Student: The target is [ribosomal protein bS18]-alanine N-acetyltransferase.

Target sequence: MQATDNNNSDLLDLEREVYKGEMPWSSFSFKTELQKTKNSLYVVVYQASTLVGFIGARFLTREAHITNIAVSPVFQGRGIGTFLLNLMIQKARDNKCECISLEVRIDNDRAKKLYSDLGFEATFIRKNYYQDDVDAVNMVCWLMPHKLKERS

Starting minibinder: MTEGEFIVSVGANADDPDHPTRREQRRLDRRAVRSARRLFEVFGARILSIRVIRSTALIVVLRVRALLP

A model of the two together, with the target as the first chain:
């Protein structure tokens, strides 16, 4: 289906724009990641055929990890990032993960504030994580109290 | 902005990743649809439609049209 192929190209273009042509993963390919990852979820948002944003995550037995997130600058401030993050947090709860984590550029104060408002806490720094030698902050959101309630 | 189109790609766990049976593929598709519906509805999105637009042993891709709260 041609729409699927066009969507894949649009996703790669947005991803490159947000990461400025650099990926935190050594050989990440949007196509390859989707084909090889068993317990993954990737969500892309369009409004009136305009690409708005996306999020991707992997879900392990005890931990989920957000691998990609981007919202187009034109659509920022409209709660789309929060909605996408909440989808992944809920999926992690459904998978009975103890936490969900991500990395964020140390100089991205807007994203760090968004994650902090959702309950993510900074844990450690990965030195020279990005190809432009910018450090990453690892952030974790703990899910255990909600998980315990679901078991009762 | 109340309506969005969401392309949802779910990693699949086929028993035979090279060539799943039609029955196995339908099972993977139904699981992906149920998971997506639950996630969207938990956060107040009103689903207008969900369609499977690509389905393989490795991935199920859905098109979801929904109204966001």
């Amino acid at each position: 289906m041609q729409a699927t192929d066009n969507n894949n190209s649009d996703l790669l273009d947005l991803e490159r724009e947000v990461y400025k042509g650099e990926m935190p993963w050594s050989s990440f390919s949007f196509k390859t990641e989707l084909q090889k990852t068993k317990n993954s979820l990737y969500v892309v948002v369009y409004q009136a055929s305009t690409l708005v944003g996306f999020i991707g995550a992997r879900f392990l037995t005890r931990e989920a990890h957000i691998t990609n997130i981007a919202v187009s600058p034109v659509f920022q401030g409209r709660g789309i990032g929060t909605f996408l993050l909440n989808l992944m947090i809920q999926k992690a709860r459904d998978n009975k993960c103890e936490c969900i984590s991500l990395e964020v550029r140390i100089d991205n104060d807007r994203a760090k504030k968004l994650y902090s408002d959702l309950g993510f806490e900074a844990t450690f720094i990965r030195k020279n994580y990005y190809q432009d030698d910018v450090d990453a902050v690892n952030m974790v959101c703990w899910l255990m109290p909600h998980k315990l309630k679901e078991r009762s | 902005m109340t309506e969005g189109e969401f392309i949802v790609s779910v990693g699949a766990n086929a028993d035979d990743p090279d060539h799943p049976t039609r029955r196995e593929q339908r099972r993977l598709d139904r699981r992906a649809v149920r998971s997506a519906r639950r996630l969207f509805e938990v956060f107040g999105a009103r689903i207008l439609s969900i369609r499977v637009i690509r389905s393989t042993a490795l991935i199920v891709v859905l098109r979801v049209r929904a109204l966001l709260p």

Tutor: All structures and outcomes here are computed predictions, not laboratory measurements.

Student: How does the first trial, V10H, compare with its parent, the starting design?

Tutor: It ranks far lower. Val10, in the binder's first strand, only grazes the target's Ser40 and Leu41. With histidine there is no reliable model of the complex, so a poor fit for the larger, more polar ring is only an inference.

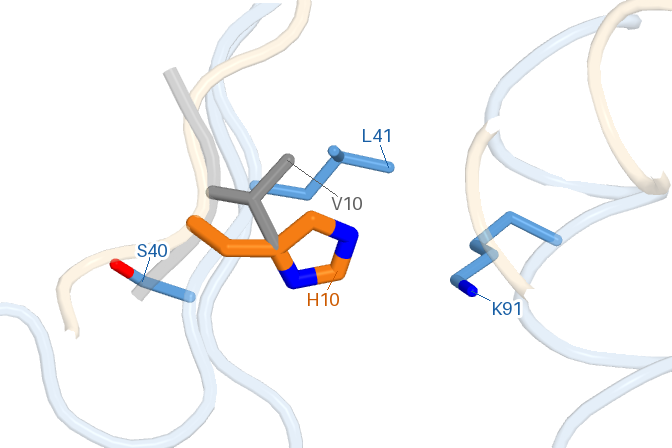
V10H is shown with target Ser40, Leu41 and Lys91, with the old side chain gray, the new one orange and target residues blue. Only one of the repeated predictions is pictured each time, with dashes for its possible hydrogen bonds; some don't hold up in repeat predictions, and the text doesn't count them.

Student: What about R38K+L58H?

Tutor: The pair ranks lower. In the binder's helix, Arg38 forms a salt bridge with target Asp94, which lysine hardly reaches despite having the same charge. Binder loop residue Leu58 brushes target Leu34 and Gln35, whereas histidine makes no lasting contact. Either loss could be responsible.

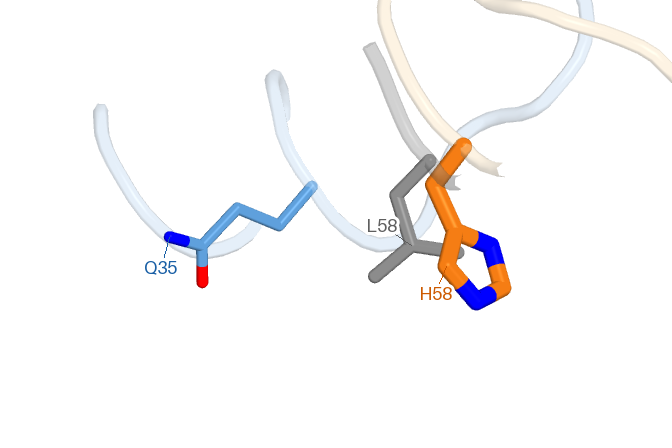
L58H is shown with target Gln35.

Student: What happens with E5I?

Tutor: The design ranks much lower. Glu5, in the binder's first strand, shares a backbone hydrogen bond with target Tyr46. Isoleucine could in principle make that bond too, but the variant cannot be placed with confidence, so the contacts leave the cause open.

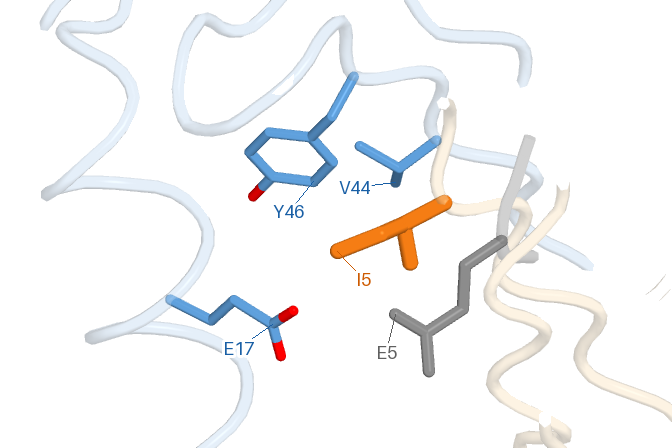
E5I appears with target Glu17, Val44 and Tyr46.

Student: And I53L?

Tutor: It also ranks far lower. Ile53, in the binder's second strand, has no consistent contact with the target. Leucine just reaches target Asp10, and binder Glu5 now rests against target Tyr46. These small gains do not explain the drop.

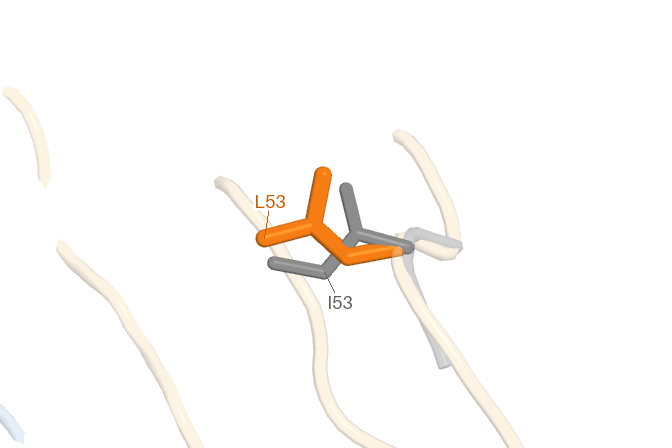
I53L is shown with the old binder laid onto the new pose and no target residue near enough to draw.

Student: How does R54V fare?

Tutor: Far lower than the parent. Arg54, also in the binder's second strand, makes only glancing contact with target Thr4, and the valine variant has no dependable placement. A long, charged side chain becomes a short, nonpolar one, but that faint contact says little about why it matters.

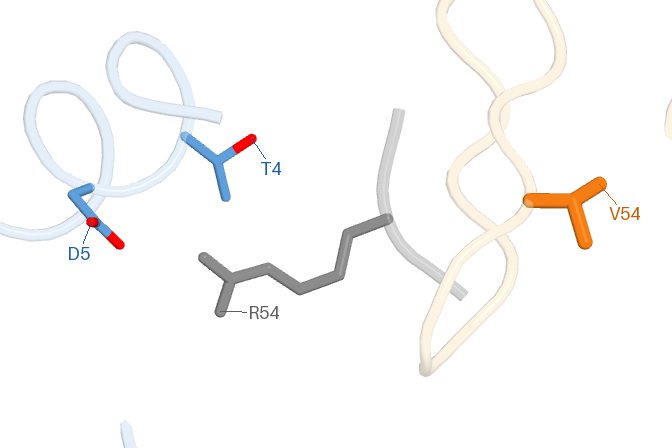
R54V is shown with target Thr4 and Asp5, with the variant laid onto the earlier design's pose.

Student: What does D16A do?

Tutor: It ranks far higher and becomes the parent. Asp16, in a binder loop, has no stable target contact, while Ala16 hydrogen-bonds through its backbone to target Lys38. Its neighbours engage too: the backbones of binder Ala12 and Ala14 bond to target Asn39, and binder Asp18 forms a salt bridge with Lys38. Removing the carboxylate may let the loop settle against the target. That apparently outweighs losing binder Ser35's hydrogen bond to target Lys91 and binder Val42's packing against target Gln90.

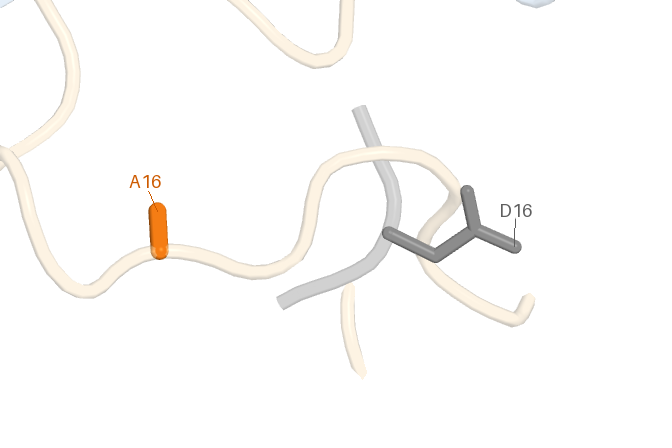
D16A is shown with the old binder laid onto the new pose and no target residue close enough to draw.

Student: With Ala16 carried forward, how does A14T+L68G do?

Tutor: It ranks much lower. Binder Thr14 keeps the loop's backbone bond to target Asn39 and adds another hydrogen bond to it. Near the binder's C-terminus, however, glycine gives up Leu68's contact with target Phe83. Binder Phe6, Phe40 and Ala45 also lose target Val43, Leu87 and Phe83, respectively. Lost hydrophobic packing is a plausible cause, though neither substitution is tested alone.

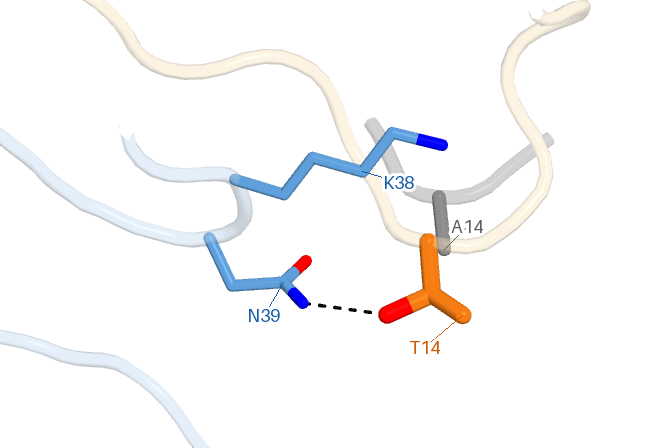
A14T appears with target Lys38 and Asn39.

Student: And A16Y?

Tutor: That ranks far lower. Tyrosine only skims target Lys38, without alanine's backbone hydrogen bond, and binder Phe40 and Ala45 lose some packing. Since alanine outranks both aspartate and tyrosine, this loop position seems to suit a small, uncharged side chain.

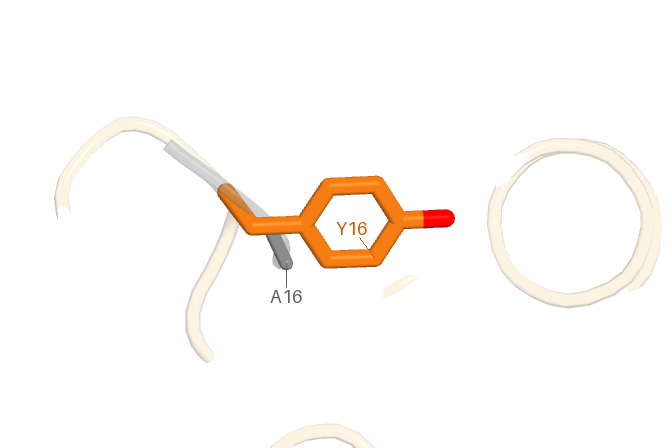
A16Y is shown with no target residue near enough to draw.

Student: Where does N13P land?

Tutor: About level with the parent, which stays. Asparagine and proline at this binder loop position both lightly touch target Lys38 and Asn39. Contacts elsewhere come and go with little net effect, suggesting that the asparagine side chain is dispensable.

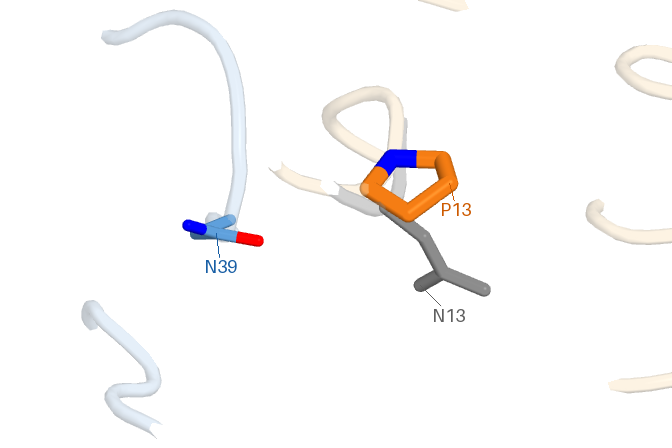
N13P is shown with target Asn39.

Student: What about N13W+A14D?

Tutor: Together they rank far lower. Binder Trp13 only grazes target Asn39, and binder Asp14 hydrogen-bonds to that residue but lacks alanine's backbone bond. Binder Ala16 also loses its bond to target Lys38. Added bulk, added charge or both may disturb the loop.

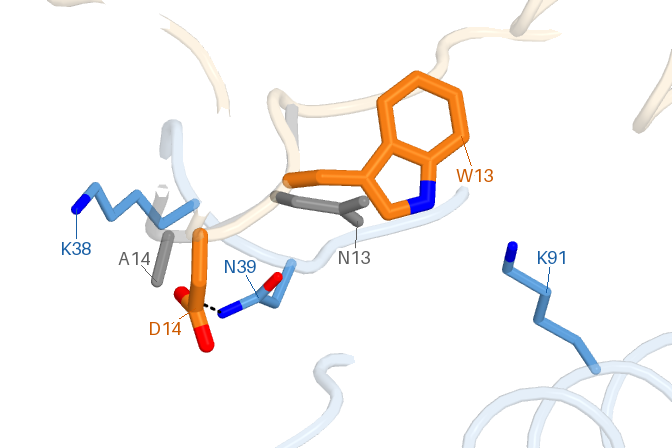
N13W+A14D appears with target Lys38, Asn39 and Lys91.

Student: How does S9V compare?

Tutor: It ranks much lower. Valine keeps Ser9's backbone bond from the binder's first strand to target Tyr42 and adds packing against target Phe30. Meanwhile, binder Ala45 loses target Phe83 and binder Leu58 loses target Lys38. The branched side chain may shift how the binder sits, but with helix contacts gained as well, the explanation is uncertain.

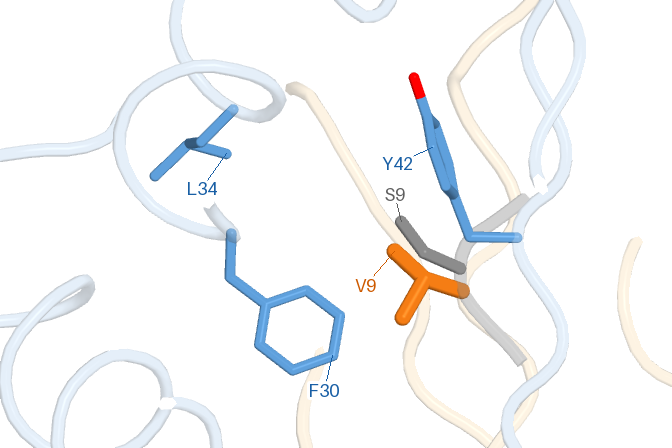
S9V is shown with target Phe30, Leu34 and Tyr42.

Student: And I7V?

Tutor: The rank is essentially unchanged, and the parent keeps Ile7. Both residues join the binder's first strand to target Val44 by a backbone hydrogen bond. Both are also beta-branched and suited to strands, which probably explains the tolerance.

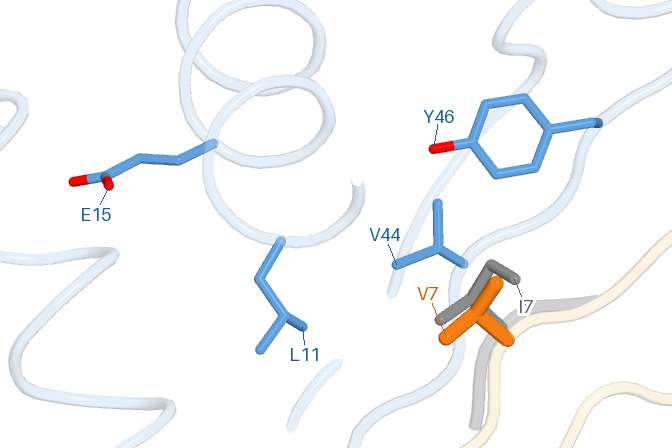
I7V appears with target Leu11, Glu15, Val44 and Tyr46.

Student: What does F6V do?

Tutor: It ranks far lower. From the binder's first strand, Phe6 reaches Val43 and Val45 in the target's strand and Phe83 in its helix. Valine retains only Val45, and binder Phe40 and Ala45 lose Phe83 as well. The large ring appears to fill a hydrophobic space that valine cannot span.

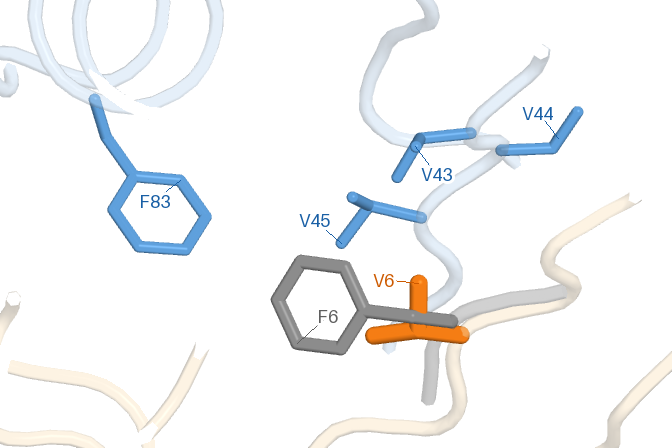
F6V is shown with target Val43, Val44, Val45 and Phe83.

Student: How does S35T+F43N fare?

Tutor: This pair ranks higher, and both substitutions enter the parent. In the binder's helix, Thr35 sits against target Lys91, which serine only brushes. Asn43 keeps phenylalanine's contacts with target Phe83, Asn86 and Leu87, gives up Gln90, and adds a hydrogen bond to the backbone of Asn86. Binder Arg38, Val42 and Pro69 gain packing against target Asp94, Gln90 and Phe83, respectively. The trial cannot divide the credit between the two.

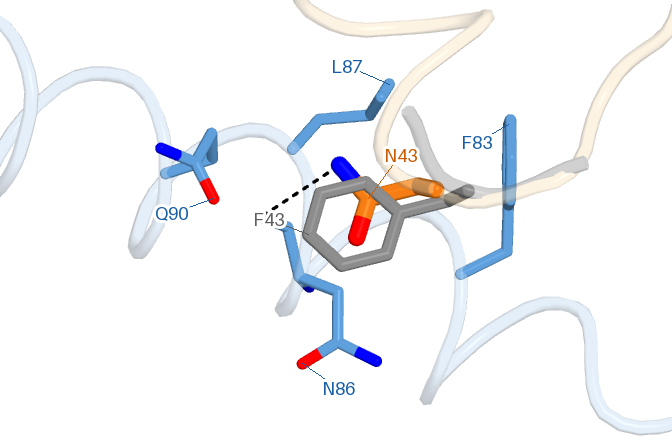
F43N appears with target Phe83, Asn86, Leu87 and Gln90.

Student: On that parent, what about E3G+N13T?

Tutor: It ranks about the same and is not kept. In the binder's first strand, Gly3 makes a backbone hydrogen bond to target Gln47, which glutamate scarcely contacts. Binder Thr13, like asparagine, only skims target Lys38 and Asn39. The extra bond brings no evident net benefit.

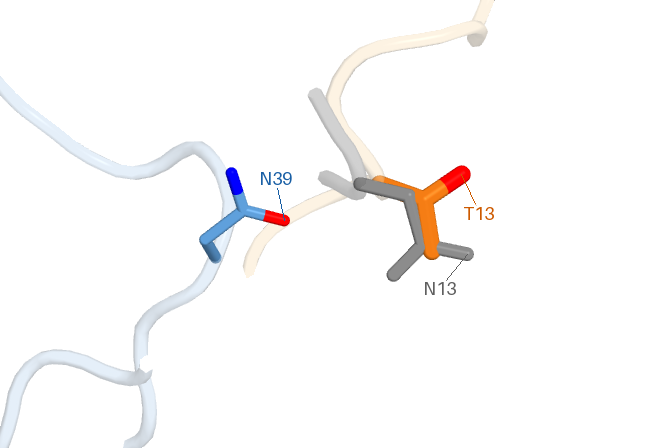
N13T is shown with target Asn39.

Student: And N43L?

Tutor: Leucine ranks far lower. It lies against the same target residues, Phe83, Asn86 and Leu87, but its side chain cannot hydrogen-bond to the backbone of Asn86. Because leucine and asparagine are similar in size, this suggests that the polar bond matters, even beside a hydrophobic patch.

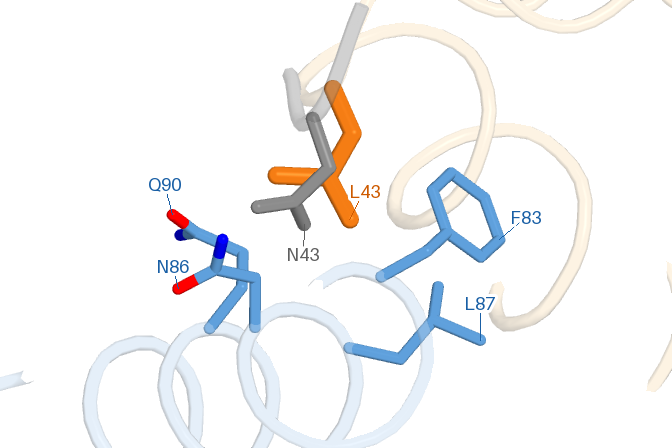
N43L is shown with target Phe83, Asn86, Leu87 and Gln90.

Student: Which design is best overall?

Tutor: The one carrying D16A+S35T+F43N, which ranks far higher than the start and has a confidently predicted interface.

Its sequence: MTEGEFIVSVGANADAPDHPTRREQRRLDRRAVRTARRLFEVNGARILSIRVIRSTALIVVLRVRALLP

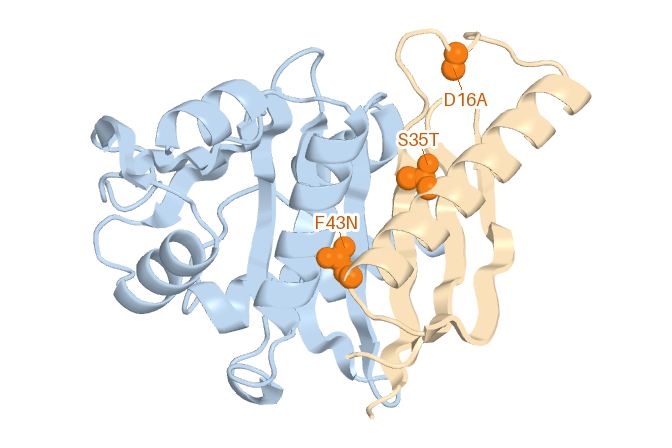
The whole final complex is shown with the target pale blue, the binder pale orange and side chains that differ from the start as orange spheres.

Student: What does this target want from a binder?

Tutor: The predictions favor three features. The first is strand pairing, with the backbones of binder Glu5, Ile7, Ser9 and Gly11 bonded to target Tyr46, Val44, Tyr42 and Ser40. Side chains still count here: a large aromatic is favored at binder position 6 and serine at 9, while 7 accepts isoleucine or valine.

The second is a loop that offers backbone hydrogen bonds to target Lys38 and Asn39. The preferred binder has small alanines at 12, 14 and 16, with Asp18 supplying a salt bridge. Position 13 tolerates proline and apparently threonine.

The third is coverage of the target's helix. Binder Phe40, Ala45 and Leu68 give target Phe83 nonpolar neighbours, binder Thr35, Leu39 and Val42 cover target Gln90 and Lys91, and binder Arg38 pairs with target Asp94. Binder position 43 does best with an amide that both packs and hydrogen-bonds.

The predictions argue against aspartate or tyrosine at binder position 16, valine at 6 or 9, and leucine at 43. They also favor leaving binder Glu5, Val10, Ile53 and Arg54 alone, since a side chain with little target contact is not necessarily free to change.